# Fitting a two-helix minibinder to a GAF domain protein

A methionine on one of the target's helices lies beneath three side chains of the starting binder, a leucine and two phenylalanines. The target is a GAF domain-containing protein from Actinospica acidithermotolerans, and the binder has 89 residues. Every structure and every effect on binding here is computed, not measured.

Target sequence: MLGVDGVGVLLAHDGALDSVALASDESVYGLCALEAGGAPGPAAVSLDSGEIVRFALGQHDKRWPAYADALRASGGAGVIAIPADDGEHPGAMLLCQRRAVRLSAERLRLAGILATLLIETAVRGQAMRHLQAAIDSLGATMRRIDEEAPDDGVDTRG

Starting binder: MEKLKKLREEAYKLHKELRKGFLKMLDEAADIVEKKASKSANDEELRKIAEEVWPKKLEPFEKLYEKIQDVIEKFNKEAEKEEKKKKKK

This is the structural model for those sequences.
Amino acid sequence: MLGVDGVGVLLAHDGALDSVALASDESVYGLCALEAGGAPGPAAVSLDSGEIVRFALGQHDKRWPAYADALRASGGAGVIAIPADDGEHPGAMLLCQRRAVRLSAERLRLAGILATLLIETAVRGQAMRHLQAAIDSLGATMRRIDEEAPDDGVDTRG
Amino acid sequence: MEKLKKLREEAYKLHKELRKGFLKMLDEAADIVEKKASKSANDEELRKIAEEVWPKKLEPFEKLYEKIQDVIEKFNKEAEKEEKKKKKK
């Protein structure tokens, strides 16, 4: 057990993180989307350096103010960014923690290996992006049907 | 519209379950690899074990993905019926 509260995977194209391949919940998605949108943060630094990057609230670390605000708003206390590359798809995995706890070197090493498999899963299927789009469209479809008002004698004397 | 609301809510619930499943899959795979690997295992050995374990952890994800697709398909069919009725009177 890795002992983390969330996981996200970002993919890079042309040397920059630009998409969220997966996220275990909405809070993780929001953190990933910040960096995929171009904001500075730990995953981008991890990708660029090839090193594991840690960031925790309540430290003197002031590198990423907008990211820190988002992390605080999510109820998180720390993140660990791990560079991940399955040989063809560069990216980074983000591990989110409600309490910033150090993982052992052995656990981080294992997490890095599993990150490449997770990227391979997310990229090969494209399933998560297609599913997310379909899920997002359900509300729009219902709203469109409600706005399409046929002449069926609807009475609105409310 | 009540049927559409129920299908949407089920799709949202299952999608949330699927997303949480990635964390569970990662945790469970890590536990199995740690138990199977020798203390002196190198990266290549760890990767081979992980590659053996990983497909088995994907199986529940694939089943849940199929369930969500079925619910969305039912939603889309019902939405088409509603749109045709409203356009044709």
């Amino acid at each position: 057990m890795l002992g983390v509260d969330g996981v996200g995977v970002l993919l890079a194209h042309d040397g920059a993180l630009d998409s969220v391949a997966l996220a275990s919940d909405e809070s993780v998605y929001g953190l990933c989307a910040l960096e995929a949108g171009g904001a500075p943060g730990p995953a981008a630094v991890s990708l660029d350096s090839g090193e594991i990057v840690r960031f925790a609230l309540g430290q003197h670390d002031k590198r990423w103010p907008a990211y820190a605000d988002a992390l605080r708003a999510s109820g998180g206390a720390g993140v660990i960014a791990i560079p991940a590359d399955d040989g063809e798809h560069p990216g980074a995995m983000l591990l989110c923690q409600r309490r910033a706890v150090r993982l052992s070197a052995e656990r981080l090493r294992l997490a890095g290996i599993l990150a490449t498999l997770l990227i391979e899963t997310a990229v090969r299927g494209q399933a998560m992006r297609h599913l997310q789009a379909a899920i997002d469209s359900l509300g729009a479809t219902m709203r469109r049907i409600d706005e399409e008002a046929p002449d069926d004698g609807v009475d609105t004397r409310g | 519209m009540e049927k559409l609301k129920k299908l949407r809510e089920e799709a949202y619930k299952l999608h949330k379950e699927l997303r949480k499943g990635f964390l569970k899959m990662l945790d469970e795979a890590a536990d199995i690899v740690e138990k199977k690997a020798s203390k002196s295992a190198n990266d290549e050995e760890l990767r081979k074990i992980a590659e053996e374990v990983w497909p088995k952890k994907l199986e529940p994800f694939e089943k849940l993905y199929e369930k969500i697709q079925d619910v969305i398909e039912k939603f889309n069919k019902e939405a088409e019926k509603e749109e045709k009725k409203k356009k044709k009177k």

That methionine is target M128, part of a largely hydrophobic strip running from L110 to I145. Both binder helices follow the strip, and the first also crosses the target's N-terminal residues. Every mutation below is in the binder, and each step begins from the best design so far.

## Step 1: L4E, R8V, F75Y, K86F

In predicted binding, is this variant an improvement or a regression?

Result: Neither; it performs on par and is not kept.

Binder V8 still touches target M142 but no longer reaches L138. E4, Y75 and F86 all lose steady contact with the M142 end of the strip. The contacts do not explain why this costs so little.

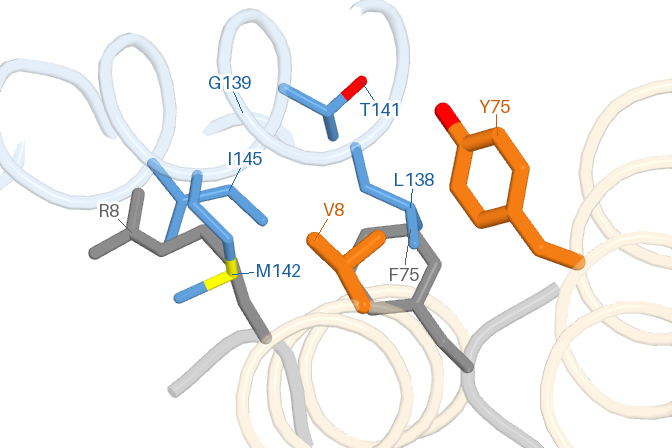
R8V and F75Y near target L138, T141 and M142, with old side chains gray, new ones orange and target residues blue. Dashes in these pictures mark polar contacts in a single prediction; the discussion ignores those that don't recur across predictions.

## Step 2: D31E, F75W

Going by predicted binding, would we regret ordering this pair?

Result: Not really; binding is about unchanged, and the starting design stays.

Binder E31 still rests on target M1 but loses the hydrogen bond to its backbone. W75 covers the same target L138, T141 and M142 as phenylalanine, so the larger ring finds no new partner.

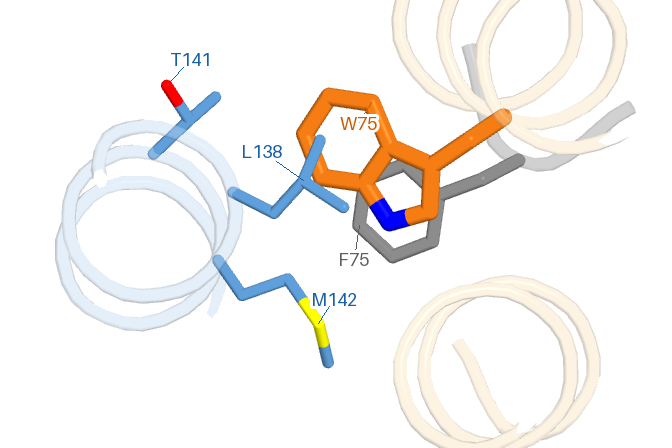
F75W beside target L138, T141 and M142.

## Step 3: K5P, L46Q, K86E

What is the net predicted effect on binding?

Result: A large loss, so the variant is dropped.

Binder P5 leaves target M142, and E86 gives up a hydrogen bond to the backbone of target I145. Q46 still meets target I113, now with a polar side chain. Proline can disrupt a helix, which may contribute, but the three mutations cannot be separated.

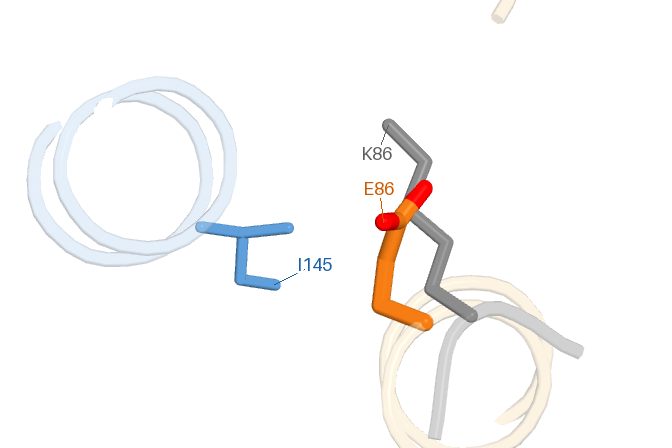
K86E near target I145, with the old binder laid onto the new pose.

## Step 4: L23E, A41E, L46F

Is it true that these mutations leave predicted binding unaffected?

Result: Yes, essentially, and they are not kept.

Binder E23 abandons the leucine's contacts with target D5, G6 and V7, while E41 loses the backbone hydrogen bond to target R109. F46 moves from target I113 to L110 and L114, where hydrophobic packing may offset the losses.

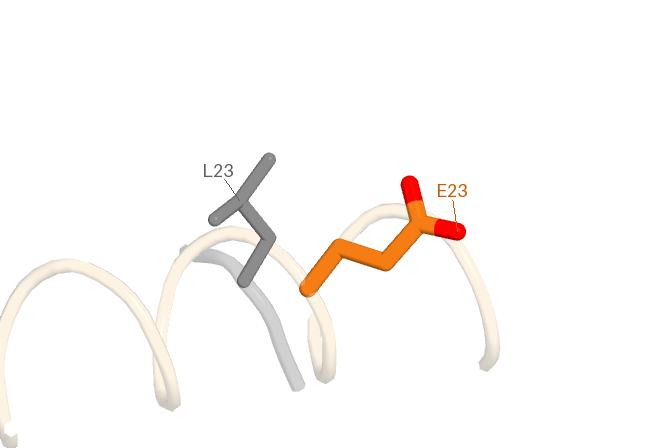
L23E, with the old binder laid onto the new pose and no target residue close enough to draw.

## Step 5: L18M, F75Y, K86M

True or false: this variant is predicted to outperform the best design so far.

Result: False; they roughly tie, and the starting design stays.

Binder M18 adds target L131 to its M128 contact, and M86 lies against target I145, E148 and A149. Y75 keeps the phenylalanine's packing and hydrogen-bonds to the backbone of target L138 and M142. Since Y75 made no steady contact in step 1, those bonds deserve caution.

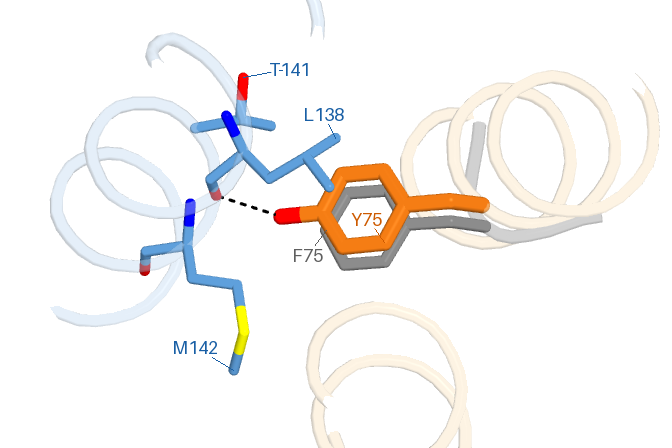
F75Y against target L138, T141 and M142.

## Step 6: K5L, D43L, W54R

Does the modelled binding improve or regress?

Result: It regresses sharply, and the variant is dropped.

No reliable pose emerges, so we can only reason from what is removed. Binder K5 touched target M142, and D43 formed a salt bridge with target R109. W54 covered target L114, L117 and L118 and hydrogen-bonded to T121. A charged arginine seems a poor match for three leucines.

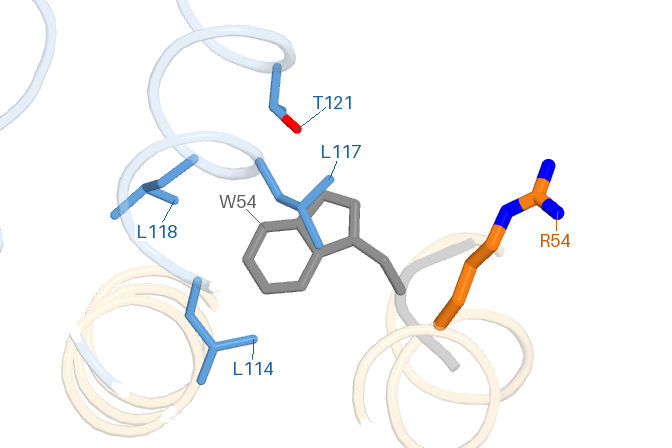
W54R near target L114, L117, L118 and T121, with the variant laid onto the earlier pose.

## Step 7: V33D, D43W, R47L

Would ordering this variant be a cause for regret?

Result: Probably; predicted binding gets worse, and it is not kept.

The binder shifts. Its D33 leaves target L110, which W43 and L47 now touch. The salt bridge to target R109 and the hydrogen bond to T116 disappear, as does binder R19's salt bridge to target E26. The new hydrophobic contacts apparently fail to compensate.

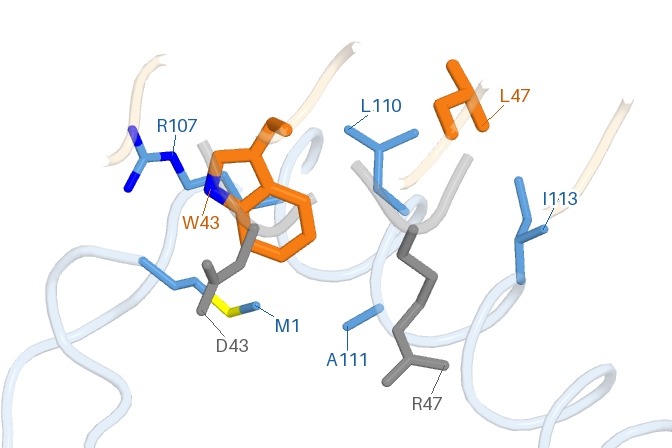
D43W and R47L near target M1, R107, L110 and I113, with the old binder laid onto the new pose.

## Step 8: K5L, V33N, R47M, E83S

What is the net change in computed binding?

Result: Essentially none, so the starting design stays.

Binder L5 and N33 retain target M142 and L110, respectively. M47 trades a hydrogen bond for packing on target I113, T116 and L117. S83 exchanges the salt bridge to target R144 for a hydrogen bond to E148. With K5L tolerated here, suspicion for step 6 falls on D43L and W54R.

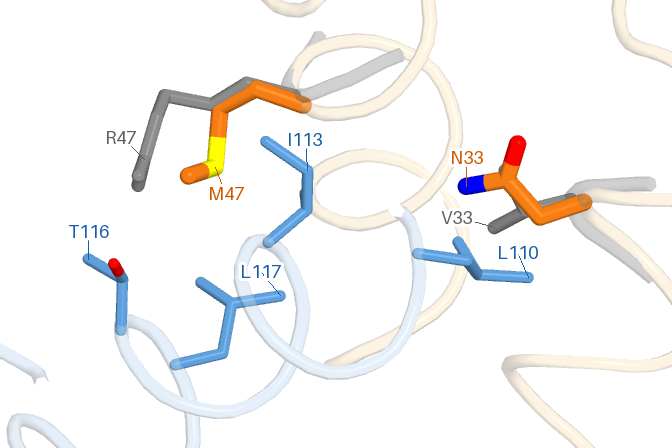
R47M and V33N near target L110, I113, T116 and L117.

## Step 9: L26F, A50S, E51R, F75V

Is predicted binding unaffected by these four?

Result: No, it drops, and the variant is set aside.

Binder F26 adds target M93 to the leucine's partners, R51 settles on target L117, and S50 only grazes the strip. The smaller V75 loses target L138 and M142, while binder R8, Y12 and H15 also lose contacts. Loosening along this stretch may outweigh the gains.

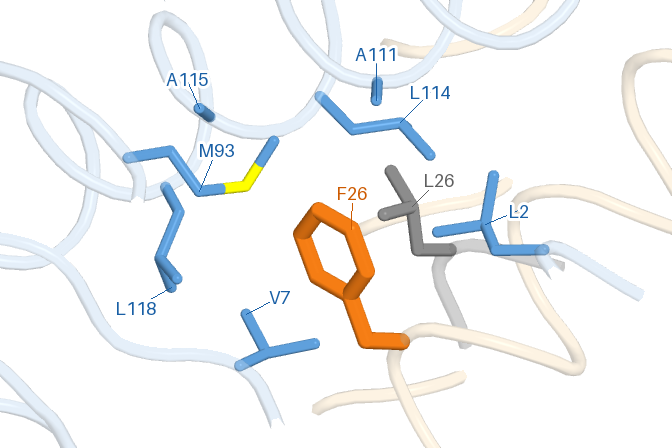
L26F among target L2, V7, M93 and L114.

## Step 10: R8M, E34Y, R47Q, K86L

True or false: this variant is expected to bind better than the best design so far.

Result: False; it is about level and is not kept.

Binder M8 preserves the packing on target L138 and M142. Y34, Q47 and L86 lose polar bonds to target R107, T116 and I145, respectively, but each still touches the strip. Those bonds appear dispensable here.

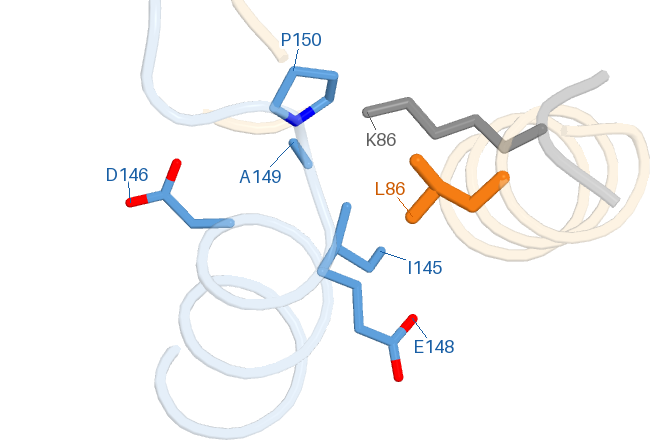
K86L near target I145, E148 and A149.

## Step 11: M1Q, N42L, R47E, A79I

Is this an improvement or a regression in predicted binding?

Result: A large regression, and it is dropped.

The complex cannot be placed with confidence. Binder M1, N42 and A79 had only brushed the target, and R47's hydrogen bond to target T116 was already lost harmlessly. E47 might be repelled by target E120, but the old contacts offer no clear explanation.

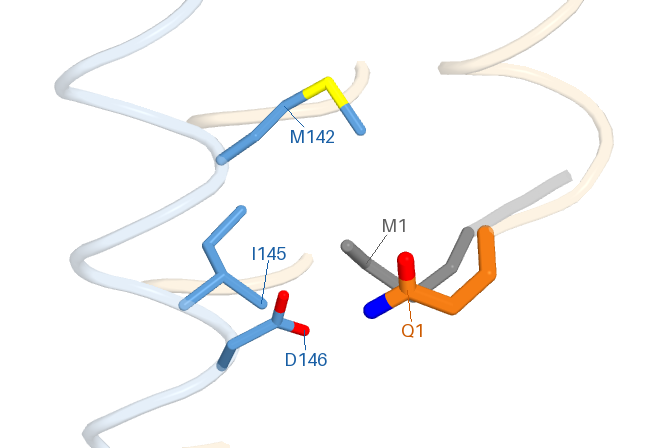
M1Q near target M142, I145 and D146, with the variant laid onto the earlier pose.

## Step 12: A50W, W54D, Y65N

On predicted binding, would we regret this order?

Result: Very probably; binding is far worse, and the starting design stays.

Again there is no trustworthy pose. D54 would put a charge against the target's leucines, W50 adds bulk where alanine lay close to them, and N65 removes a ring from target A127 and L131. Both replacements of binder W54 accompany a collapse, though neither comes alone.

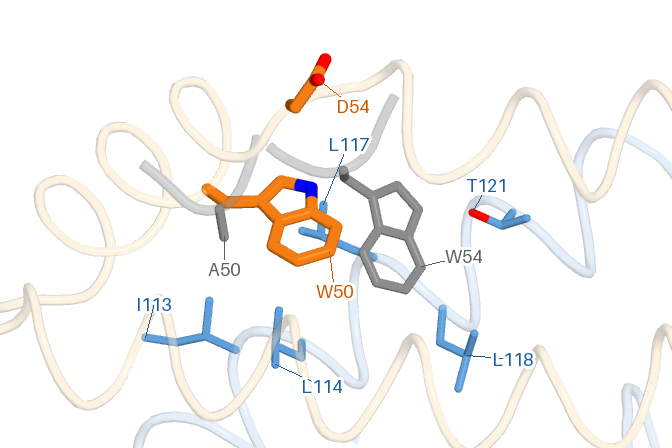
W54D and A50W near target I113, L114, L117 and L118, with the variant laid onto the earlier pose.

## Step 13: H15F, F61W

What is the net effect on modelled binding?

Result: A gain; this becomes the best design so far.

Binder F15 keeps the histidine's contacts with target L131, Q132 and I135 and adds M128. W61 meets M128 from the other helix with a larger ring. Methionine's flexible, nonpolar side chain packs well against aromatics, which may explain the gain, though the pair shares the credit.

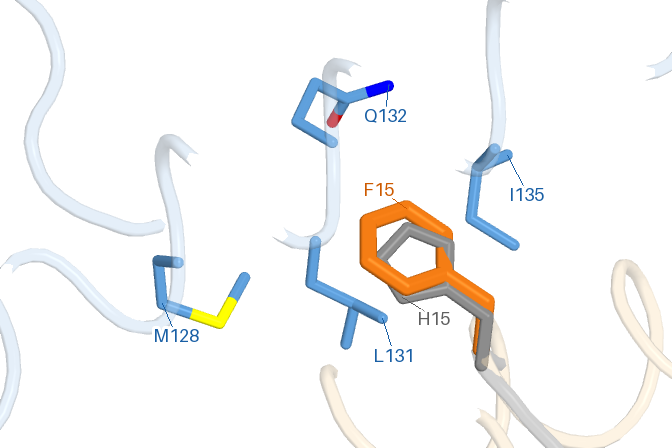
H15F against target M128, L131, Q132 and I135.

## Step 14: R19Q, E51R, A79Y

Is it true that predicted binding stays the same?

Result: No, it falls, and these mutations are not kept.

Binder Q19 loses arginine's salt bridge to target E26 and its hydrogen bonds to the A23 and D25 backbone. R51 gains a salt bridge to target E120. Y79 presses on target T141 and I145, perhaps crowding its neighbours, since binder E82 loses I145 and E83 loses R144.

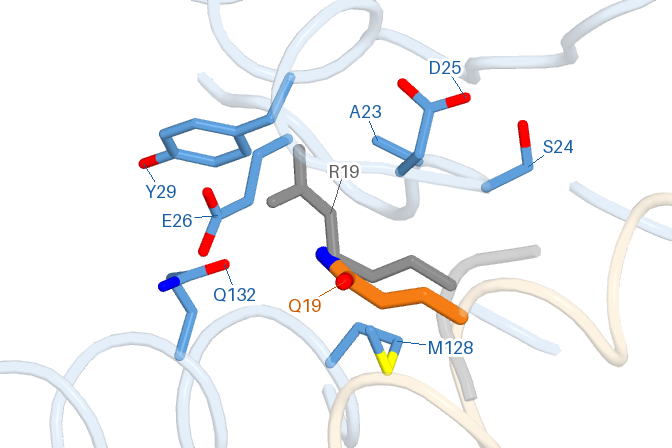
R19Q near target S24, D25, E26 and M128.

## Step 15: R19Q, F22L, E51R

True or false: this trio is predicted to outperform the best design so far.

Result: True, and all three are carried forward.

Binder L22 leaves target M128 and fits against target V7, L22, A23 and S24. Q19 now touches M128 and hydrogen-bonds to target E26, while R51 again pairs with target E120. Compared with step 14, only F22L and the absence of A79Y differ, so either or both could account for the reversal.

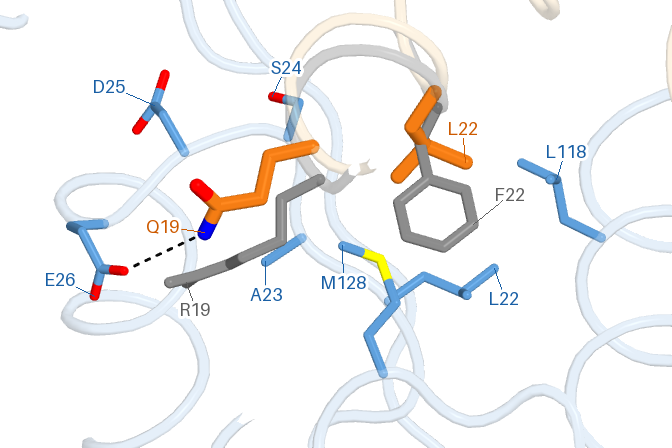
R19Q and F22L near target L22, A23, S24, E26 and M128.

## Step 16: R8Y, A30M, F75W

Does predicted binding improve or regress?

Result: It regresses, so the step 15 design stays.

Binder Y8 and W75 keep their predecessors' partners, and M30 adds target R107, A111 and L114. Yet binder E82 and E83 lose target I145, and the R144 salt bridge breaks. F75W was tolerated in step 2, so the combined bulk may be the trouble.

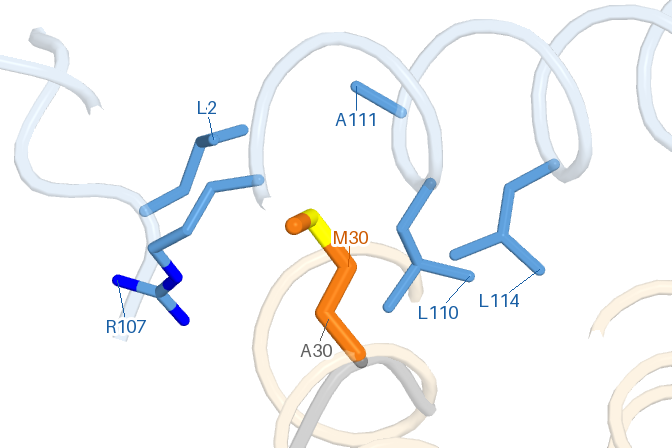
A30M among target L2, R107, L110, A111 and L114.

## Step 17: Q19H, E62Q, I72V

Would we regret ordering this set?

Result: Probably; predicted binding weakens, and it is dropped.

Binder H19 hydrogen-bonds to the backbone of target A23 instead of to E26. Neutral Q62 loses the salt bridge to target R124. V72, one carbon shorter than isoleucine, loses target L138 and only skims A134 and I135. Any of these could contribute.

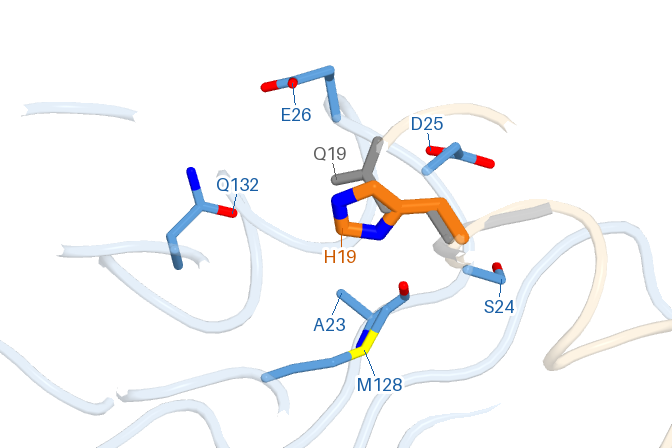
Q19H near target A23, S24, E26 and M128.

## Step 18: K20R, L26F, D27N, Y65A

What is the net predicted effect on binding?

Result: A gain, and all four are kept.

Binder F26 adds target V4, L95 and L118 to the leucine's L2, V7, M93 and L114. N27 moves its hydrogen bonding from the backbone of target L2 to G3 and V4. R20 stays peripheral, and A65 gives up tyrosine's hydrogen bonds and most of its packing around target A127. Fuller filling of the pocket is a plausible cause, but L26F also appeared in step 9's loss, so context matters.

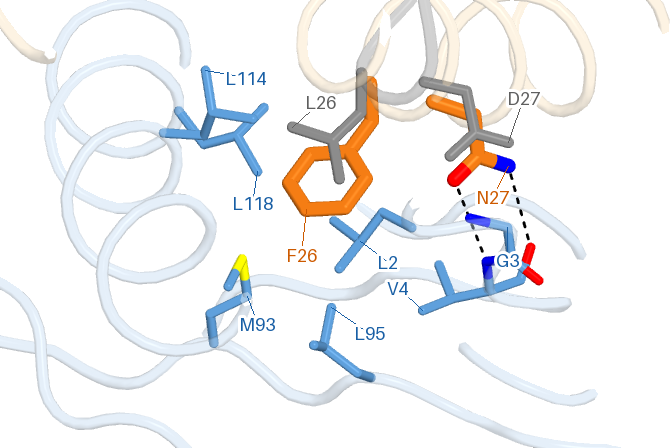
L26F and D27N among target L2, G3, V4, M93, L95, L114 and L118.

## What this target wants from a binder

The overall best is the step 18 design, predicted with a confident interface to bind far better than the start. It carries H15F, R19Q, K20R, F22L, L26F, D27N, E51R, F61W and Y65A.

Final binder: MEKLKKLREEAYKLFKELQRGLLKMFNEAADIVEKKASKSANDEELRKIAREVWPKKLEPWEKLAEKIQDVIEKFNKEAEKEEKKKKKK

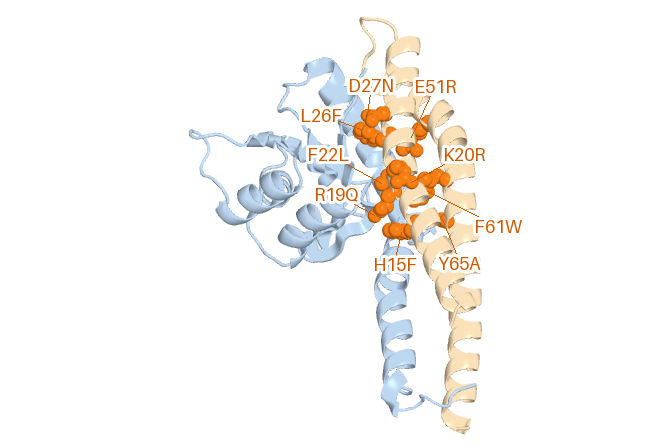
The final complex, with the target pale blue, the binder pale orange and side chains that differ from the start as orange spheres.

The predictions favor a hydrophobic core, although no mutation was tested alone. They favor aromatics at binder positions 15 and 61 around target M128, tryptophan at 54 over target L117 and L118, and phenylalanine at 26 in the pocket lined by target V7, M93 and L114. Leucine at binder 22, isoleucine at 72 and an aromatic at 75 extend that packing.

Around the core, the favored design has amides at binder 19 and 27, facing target E26 and the N-terminal backbone. Binder D43, R51 and E62 pair with target R109, E120 and R124, respectively.

The predictions argue against a charge at binder 54, proline early in the first helix, and smaller side chains at 72 or 75. Be wary, too, of added bulk near target I145, and of assuming that more contacts mean better predicted binding.